# Recognizing fluoroacetyl-CoA thioesterase with a minibinder

## The starting design

The starting design is an 88-residue minibinder that lays a beta sheet against fluoroacetyl-CoA thioesterase. All structures and outcomes described here come from computation, and none has been measured.

Target sequence: MSLHEGMRFERAWRVTAAEAADRHGNPFVHALTTPVVIEWIEETATAGVQPYLPDGQGTVGSIIRMRHVAPTPIGLMVKVAATLTRIDGRRLVFQIDAFDEMEKIAECEHERVIVDLARFHEKARRKEAAAKTT

Starting binder sequence: MRKVFEELDAFLAQIARSSKLYKKLSNGTELEFDRENGAWLQVRYKNGEVRTFLYHEKTKKFYVFDDDKRTLITAEEVAEIIKKRIEQ

A model of the two together, with the target as the first chain:
Amino acid sequence: MSLHEGMRFERAWRVTAAEAADRHGNPFVHALTTPVVIEWIEETATAGVQPYLPDGQGTVGSIIRMRHVAPTPIGLMVKVAATLTRIDGRRLVFQIDAFDEMEKIAECEHERVIVDLARFHEKARRKEAAAKTT
Amino acid sequence: MRKVFEELDAFLAQIARSSKLYKKLSNGTELEFDRENGAWLQVRYKNGEVRTFLYHEKTKKFYVFDDDKRTLITAEEVAEIIKKRIEQ
């Protein structure tokens, strides 16, 4: 099986106190925080396509353009629905929506790049090594 | 095909009395229901696509968003959605 345009991947989470904005640097807001929605978006896209990649490959995020349009209180379920809209070489383009139990709460255009994991990590290792010698 | 649909119908008939339930259908479709860590039904189709239905415990129905409009549908209606996708 290989990836093709139009494939859909969906995941769901319950909002707990750990996902609220007051636990993520915004003490005045007691609802699902935007950074966690972003995390769930990336997790959905990553997990969806990973099984179709050759061994030693993964994806990394390159673009995320999200509008978080409605609040979700602690206790509700959230669904993230990702559609793989375009495959352009190693570049994967997604349209991703999130819904709580009542309405759409986010819409997002997200891009991920297929990378060779060893090569990707070697670049990071070179920076680590260089920093130690300075 | 009839065996797969019978397996699916049997799975969905059990969800109301289960907190977690998993089944791999004979065609390779995987079904997972979880009311312990969340409230959802997840379907992984043979081609790897994943559909997730949020579960409303009080009514024993599932949330569906169609052009961003929410509706609640029955387990039987969920079964029809899954069967239709399997046939594609």
């Amino acid at each position: 099986m290989s990836l093709h345009e139009g494939m859909r991947f969906e995941r769901a989470w319950r909002v707990t106190a750990a996902e609220a904005a007051d636990r993520h640097g915004n003490p005045f807001v007691h609802a699902l925080t935007t950074p966690v929605v972003i995390e769930w978006i990336e997790e959905t896209a990553t997990a969806g396509v990973q099984p179709y990649l050759p061994d030693g490959q993964g994806t990394v995020g390159s673009i995320i353009r999200m509008r978080h349009v409605a609040p979700t209180p602690i206790g509700l379920m959230v669904k993230v629905a990702a559609t793989l809209t375009r495959i352009d070489g190693r570049r994967l383009v997604f349209q991703i929506d999130a819904f709580d139990e009542m309405e759409k709460i986010a819409e997002c255009e997200h891009e991920r790049v297929i990378v060779d994991l060893a090569r990707f990590h070697e670049k990071a290792r070179r920076k680590e090594a260089a920093a130690k010698t300075t | 095909m009839r065996k797969v649909f019978e397996e699916l119908d049997a799975f969905l008939a059990q969800i109301a009395r289960s907190s977690k339930l998993y089944k791999k259908l004979s065609n390779g479709t995987e079904l997972e229901f979880d009311r312990e860590n969340g409230a959802w039904l997840q379907v992984r189709y043979k081609n790897g696509e994943v559909r997730t239905f949020l579960y409303h415990e009080k009514t024993k129905k599932f949330y569906v968003f169609d052009d961003d409009k929410r509706t609640l549908i029955t387990a039987e209606e969920v079964a029809e959605i899954i069967k239709k996708r399997i046939e594609q």

The binder's fourth strand runs along the edge of a target strand, with Val50 and Thr52 hydrogen bonding to the target's Arg8 and Glu10. Nearby, the binder's Ala39, Trp40 and Leu54 gather around target Met77. Its fifth strand presents Tyr63 and Phe65 to the target's Phe99 and the loop from Glu101 to Lys104, which binder Asp68 and Arg70 also reach. Binder Asn47 touches the target's Met1 and Tyr52.

Each mutant is compared with the parent, meaning the best design up to that point. Mutated positions always belong to the binder.

## Valine in place of Thr52

With valine in place of Thr52, the mutant is a better predicted binder. Threonine, on the fourth strand, rests against target Glu10 and Lys79 and offers its hydroxyl to the Glu10 backbone. Valine gives up that hydrogen bond but keeps those made by the main chain, and extends the packing to target Arg11. Binder Ala39 loses touch with target Met77, and Leu54 with target Val78.

Valine has threonine's branched shape, so the site probably values a nonpolar surface above the hydroxyl. The mutation is carried forward.

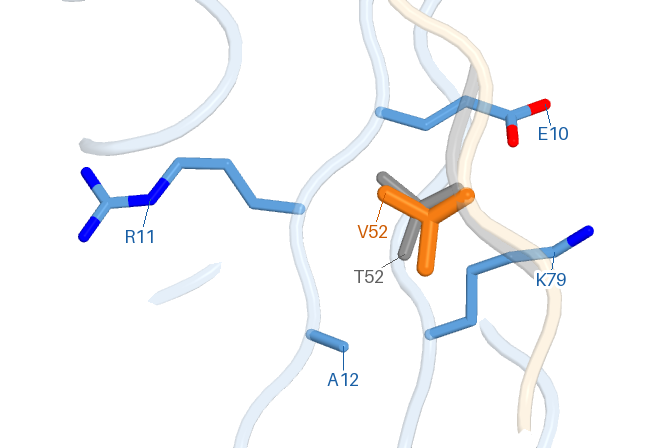
Valine in place of Thr52 beside target Glu10, Arg11, Ala12 and Lys79, with the old side chain gray, the new one orange and target residues blue. These views use one predicted model apiece and draw its polar contacts as dashes; the description keeps to bonds found in a majority of the models.

## Isoleucine in place of Val50

Isoleucine in place of Val50 leaves predicted binding about the same. Either residue pairs with target Arg8 and Glu10 through the backbone, which plausibly explains why an extra carbon matters little. Ala39 regains its contact with target Met77, but the parent stays.

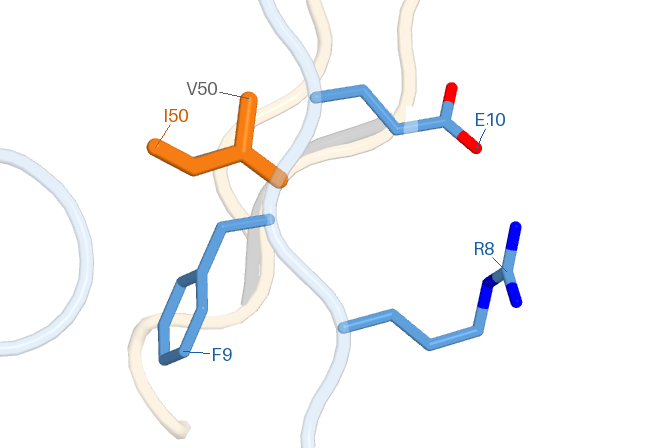
Isoleucine in place of Val50, with target Arg8, Phe9 and Glu10.

## Arginine in place of Lys46

Arginine in place of Lys46 comes out level in the prediction. Both positively charged side chains only graze target Met1 from a binder loop. Neighboring Asn47 settles against Met1, to no evident benefit.

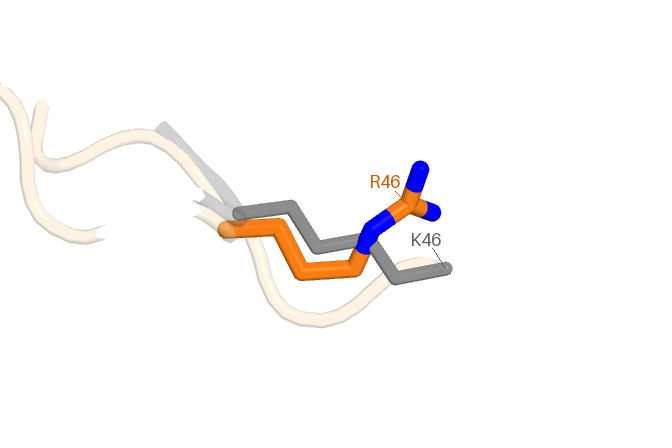
Arginine in place of Lys46, with no target residue near enough to draw.

## Tryptophan in place of Lys46

Tryptophan in place of Lys46 is likewise predicted to make little difference. The large ring hardly reaches target Met1, just like the lysine. Since neither charge nor bulk matters here, the position appears to lie outside the working interface.

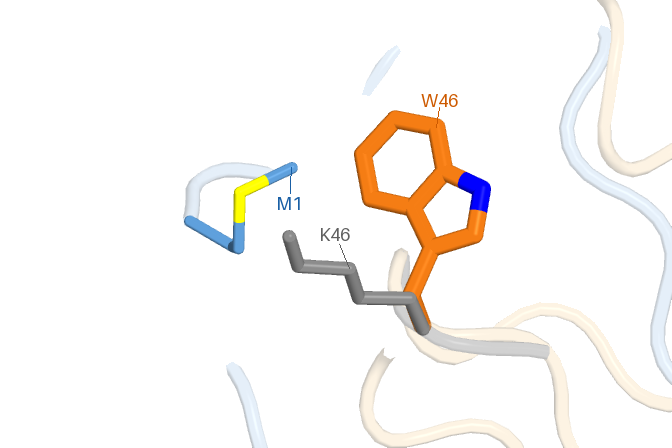
Tryptophan in place of Lys46, near target Met1.

## Glutamine in place of Leu54

Glutamine in place of Leu54 is predicted to weaken binding severely. Leucine extends from the fourth strand to lie against target Met77 and Lys79. The mutant cannot be placed reliably on the target, so its contacts are unknown. A likely cause is that the polar amide would have to shed water in a spot that offers little in return.

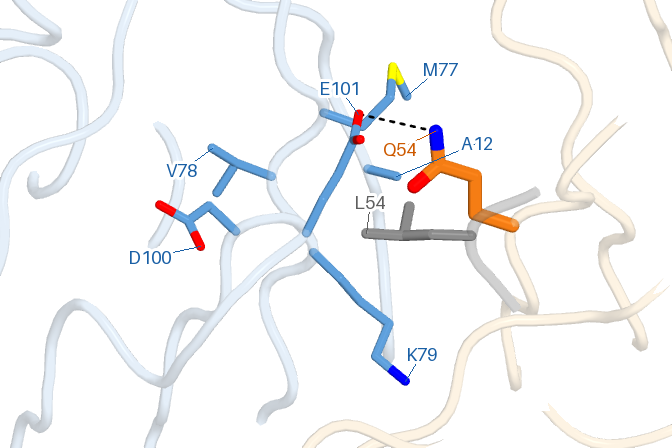
Glutamine in place of Leu54, with target residues including Ala12, Met77, Val78 and Lys79.

## Lysine in place of Arg51

Lysine in place of Arg51 is expected to bind about as well as the parent. In this parent the arginine, on the fourth strand, only brushes target Glu10. Lysine forms a salt bridge with it but also approaches the like charge of target Lys79, so attraction and repulsion may cancel. Arginine stays.

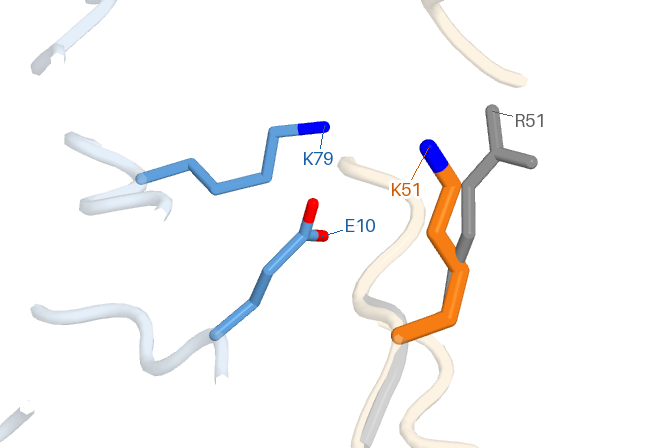
Lysine in place of Arg51, with target Glu10 and Lys79.

## Tyrosine in place of Asn37

The prediction hardly moves with tyrosine in place of Asn37. This loop residue goes from a glancing contact with target Arg14 to a hydrogen bond involving the backbone. Such a bond at the rim, where water competes, may be worth little.

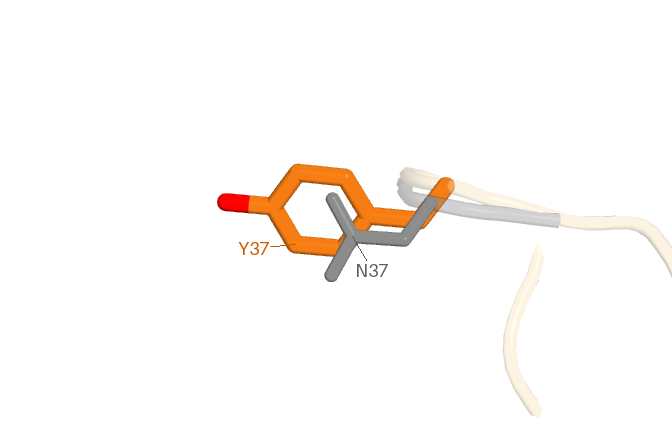
Tyrosine in place of Asn37, with no target residue within drawing range.

## Glutamate in place of Val52

Glutamate in place of Val52 gives a far poorer predicted binder. Valine's close fit against target Glu10, Arg11 and Lys79 gives way to a complex with no dependable arrangement. A carboxylate here would presumably be partly buried beside the negative Glu10, and the nearby Lys79 does not rescue it. The order of valine, then threonine, then glutamate suggests a site suited to a compact nonpolar group.

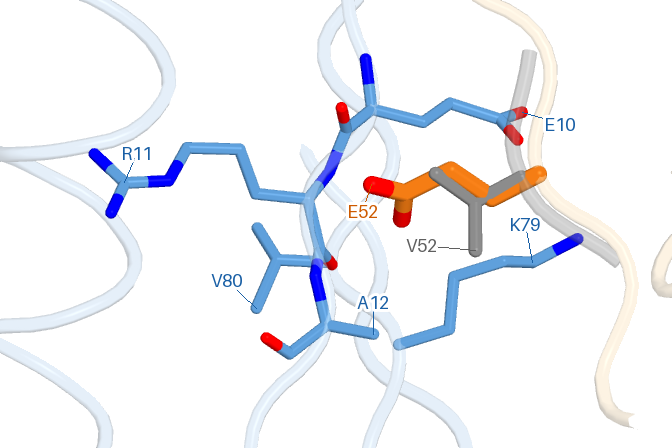
Glutamate in place of Val52, overlaid on the parent's pose, with target Glu10, Arg11, Ala12, Lys79 and Val80.

## Isoleucine in place of Tyr63

Isoleucine in place of Tyr63 is predicted to boost binding greatly. Tyrosine, on the fifth strand, both leans on target Glu101 and hydrogen bonds to it, while isoleucine keeps only the nonpolar contact. Farther away, Ala39 now meets target Met77 and Trp40 reaches target Trp13, while Gly38 loses its hydrogen bond to target Arg14.

Glutamate has a hydrocarbon stem that a nonpolar side chain can rest on. The smaller, strand-favoring isoleucine may also let the sheet seat better, though the contacts alone do not account for so large a gain. This mutant, carrying Val52 and Ile63, becomes the parent.

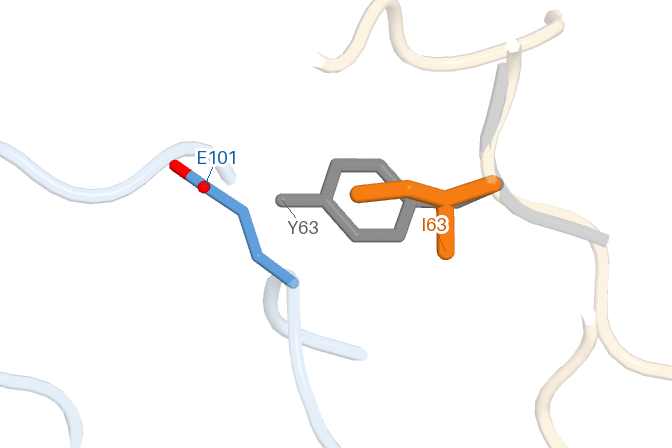
Isoleucine in place of Tyr63, beside target Glu101.

## Asparagine in place of Glu49

Asparagine in place of Glu49 comes out neither ahead nor behind in the prediction. Glutamate, on the fourth strand, lies along target Met7 and Arg8 and hydrogen bonds to the Arg8 backbone. The shorter asparagine loses the packing but keeps the bond. Among other shifts, Arg51 loses the salt bridge it makes to target Glu10 in this parent. Negative charge at position 49 seems dispensable.

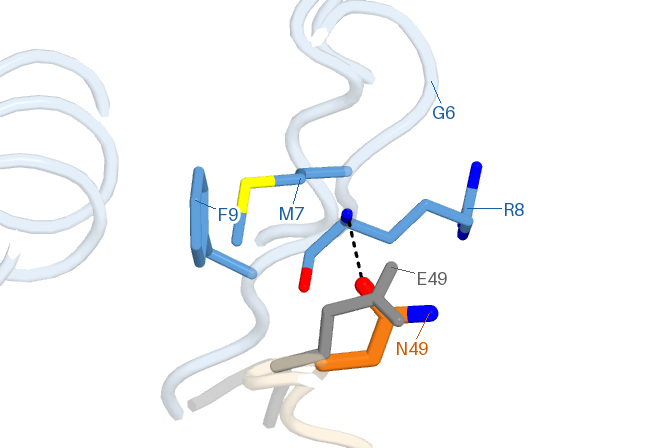
Asparagine in place of Glu49, with target Gly6, Met7, Arg8 and Phe9.

## Valine in place of Leu54

Predicted binding holds steady with valine in place of Leu54. The shorter side chain still touches target Met77 but no longer Lys79, and Trp40 slips away from target Ala12 and Trp13. Set beside the glutamine mutant, this suggests that nonpolar character matters more here than reach. Leucine stays.

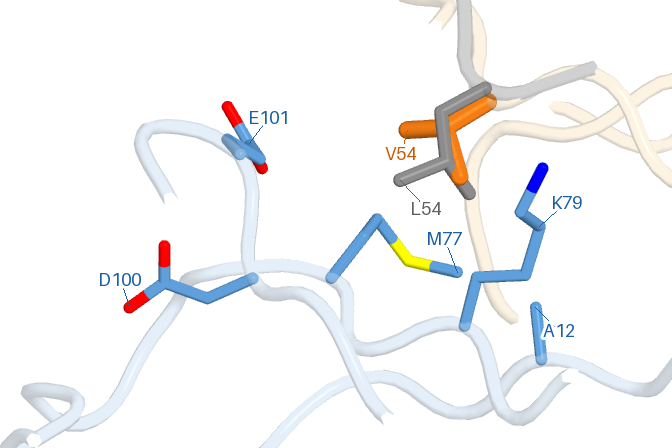
Valine in place of Leu54, with target residues including Ala12, Met77 and Lys79.

## Isoleucine in place of Glu49

Isoleucine in place of Glu49 is expected to be a weaker binder. It cannot make glutamate's side-chain hydrogen bond to the backbone of target Arg8, and it only skims Met7 and Arg8. Asparagine also gives up the packing, yet keeps the bond and suffers no clear penalty. The polar contact is therefore the likelier thing this position needs.

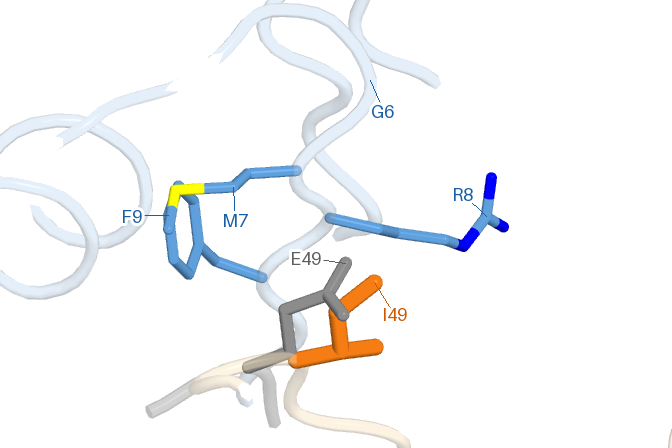
Isoleucine in place of Glu49, alongside target Gly6, Met7, Arg8 and Phe9.

## Isoleucine in place of Phe65

Isoleucine in place of Phe65 has no clear effect on predicted binding. From the fifth strand, either residue covers target Phe99, Met102 and Glu103, so this patch apparently does not require an aromatic ring. Asp68 loses its packing and salt bridge with target Lys104 at no evident net cost. The parent is retained.

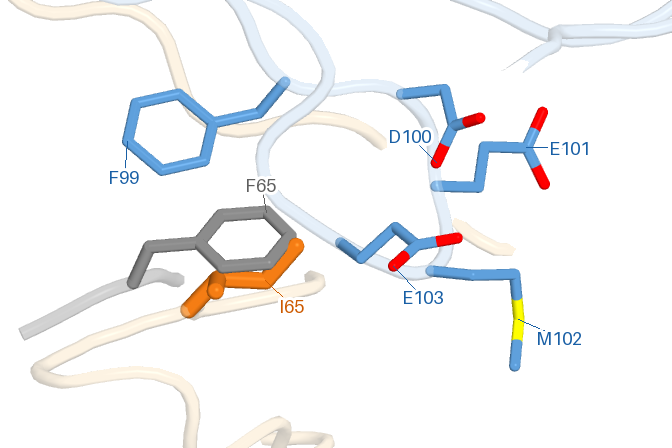
Isoleucine in place of Phe65, with the target stretch from Phe99 to Glu103.

## Arginine in place of Trp40

Arginine in place of Trp40 is about as good a predicted binder as the parent. Tryptophan spreads from the third strand over target Ala12, Trp13 and Met77. Arginine keeps only Met77, which Ala39 now leaves. Its long hydrocarbon stem may stand in for part of the ring, and the wider coverage seems to add little.

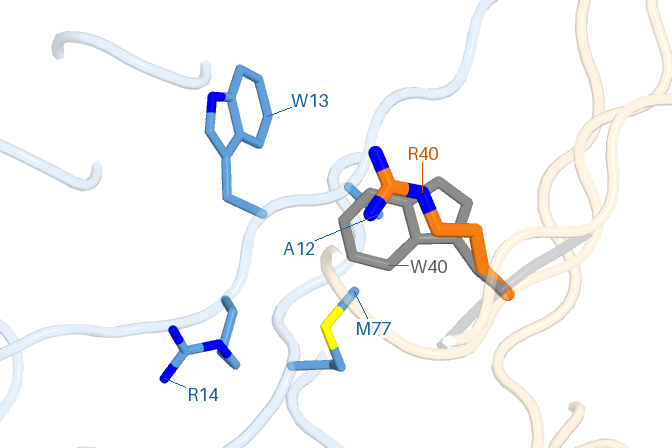
Arginine in place of Trp40, with target Ala12, Trp13, Arg14 and Met77.

## Serine in place of Ala39

With serine in place of Ala39, the prediction is essentially unchanged. Both small side chains sit against target Met77 from the third strand, and the added hydroxyl finds no partner on the target.

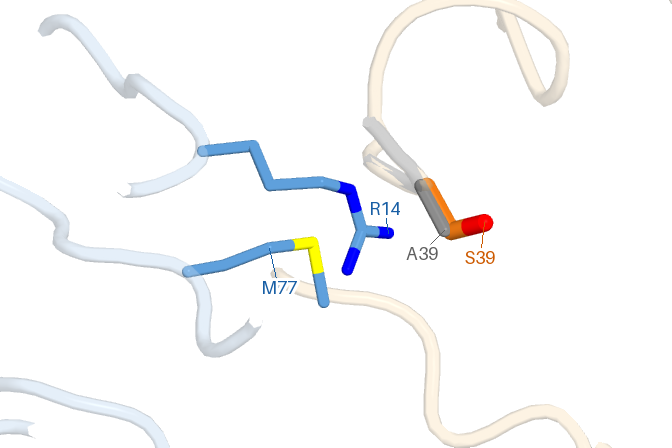
Serine in place of Ala39, with target Arg14 and Met77.

## Asparagine in place of Ile63

Asparagine in place of Ile63 comes out behind in the prediction. Isoleucine's packing against target Glu101 dwindles to a faint touch, though Leu54 now contacts that residue. Ala39, Trp40 and Glu49 lose contacts with target Met77, Trp13 and Arg8, respectively. Simply being smaller than tyrosine is evidently not the whole story, and the position seems to favor a compact hydrophobic side chain.

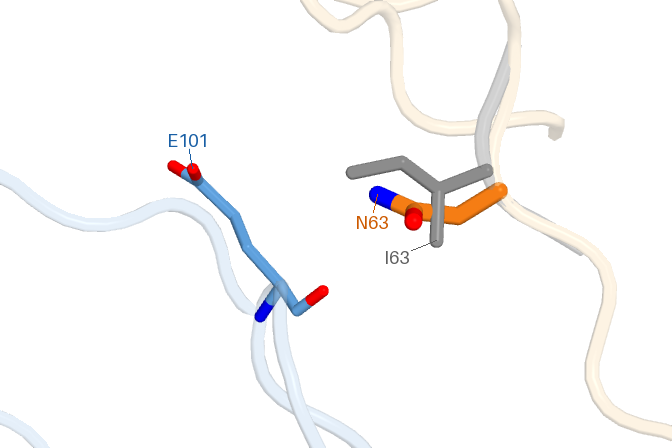
Asparagine in place of Ile63, next to target Glu101.

## Methionine in place of Leu54

Methionine in place of Leu54 is predicted neither to strengthen nor to weaken binding. It keeps leucine's contacts with target Met77 and Lys79 and adds Val78. Methionine is about as long as glutamine, so their contrasting outcomes point to polarity, rather than length, as glutamine's problem. Leucine again stays.

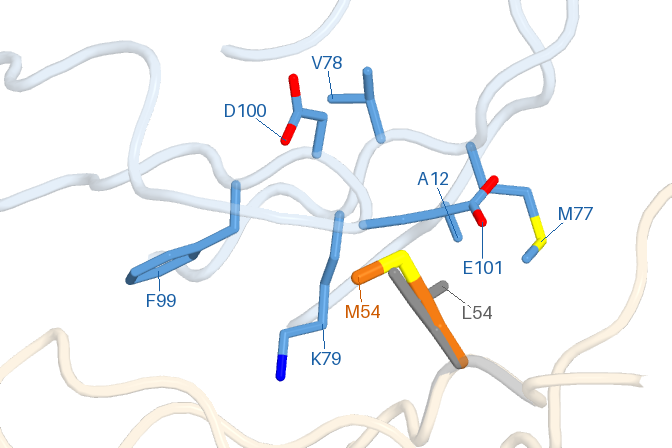
Methionine in place of Leu54, with target residues including Met77, Val78, Lys79 and Phe99.

## Phenylalanine in place of Gly38

Phenylalanine in place of Gly38 is predicted to diminish binding. Like glycine, it makes only marginal contact with target Arg14 and Met77. Meanwhile Ala39 and Trp40 both lose hold of Met77, and Trp40 also leaves target Trp13. Glycine permits backbone angles that other residues resist, so replacing it may distort the loop and displace the start of the third strand.

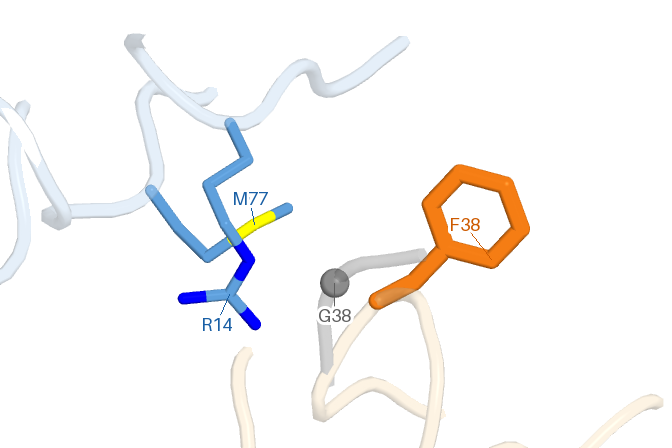
Phenylalanine in place of Gly38, with target Arg14 and Met77.

## The resulting design

The best design overall has valine in place of Thr52 and isoleucine in place of Tyr63. It is expected to be a much stronger binder than the starting design, and its interface is modelled with confidence.

Final binder sequence: MRKVFEELDAFLAQIARSSKLYKKLSNGTELEFDRENGAWLQVRYKNGEVRVFLYHEKTKKFIVFDDDKRTLITAEEVAEIIKKRIEQ

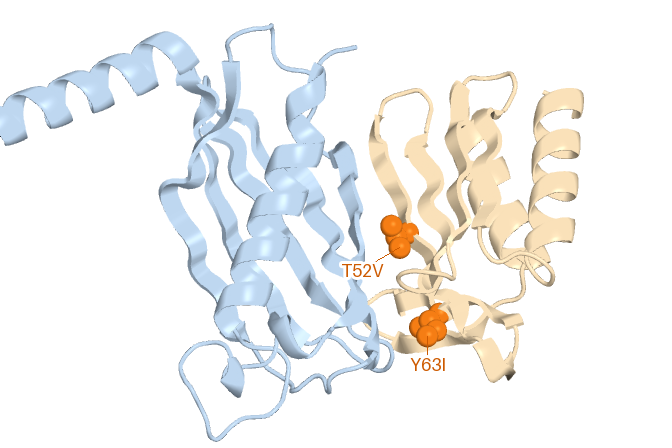
The whole final complex, with the target pale blue, the binder pale orange and the side chains that differ from the start as orange spheres.

## What this target wants from a binder

The predictions favor a strand that pairs with target Arg8 and Glu10, backed by nonpolar side chains at binder positions 52, 54 and 63. Valine suits position 52, against target Glu10, Arg11 and Lys79. Leucine, valine or methionine serves at 54, against target Met77. Isoleucine suits 63, against target Glu101. At both 52 and 63, a well-fitting hydrocarbon is preferred to a hydrogen-bonding residue, even though the neighboring target residues are charged.

Position 49 is different, favoring a polar side chain such as glutamate or asparagine that can bond to the target's Arg8 backbone. Position 65 covers target Phe99 and Met102 with either phenylalanine or isoleucine, and position 38 is best left as glycine. Positions 37, 39, 40, 46, 50 and 51 tolerate the replacements tried without a predicted gain.

Above all, the predictions warn against glutamate at 52 and glutamine at 54. They also disfavor tyrosine or asparagine at 63, isoleucine at 49 and phenylalanine at 38.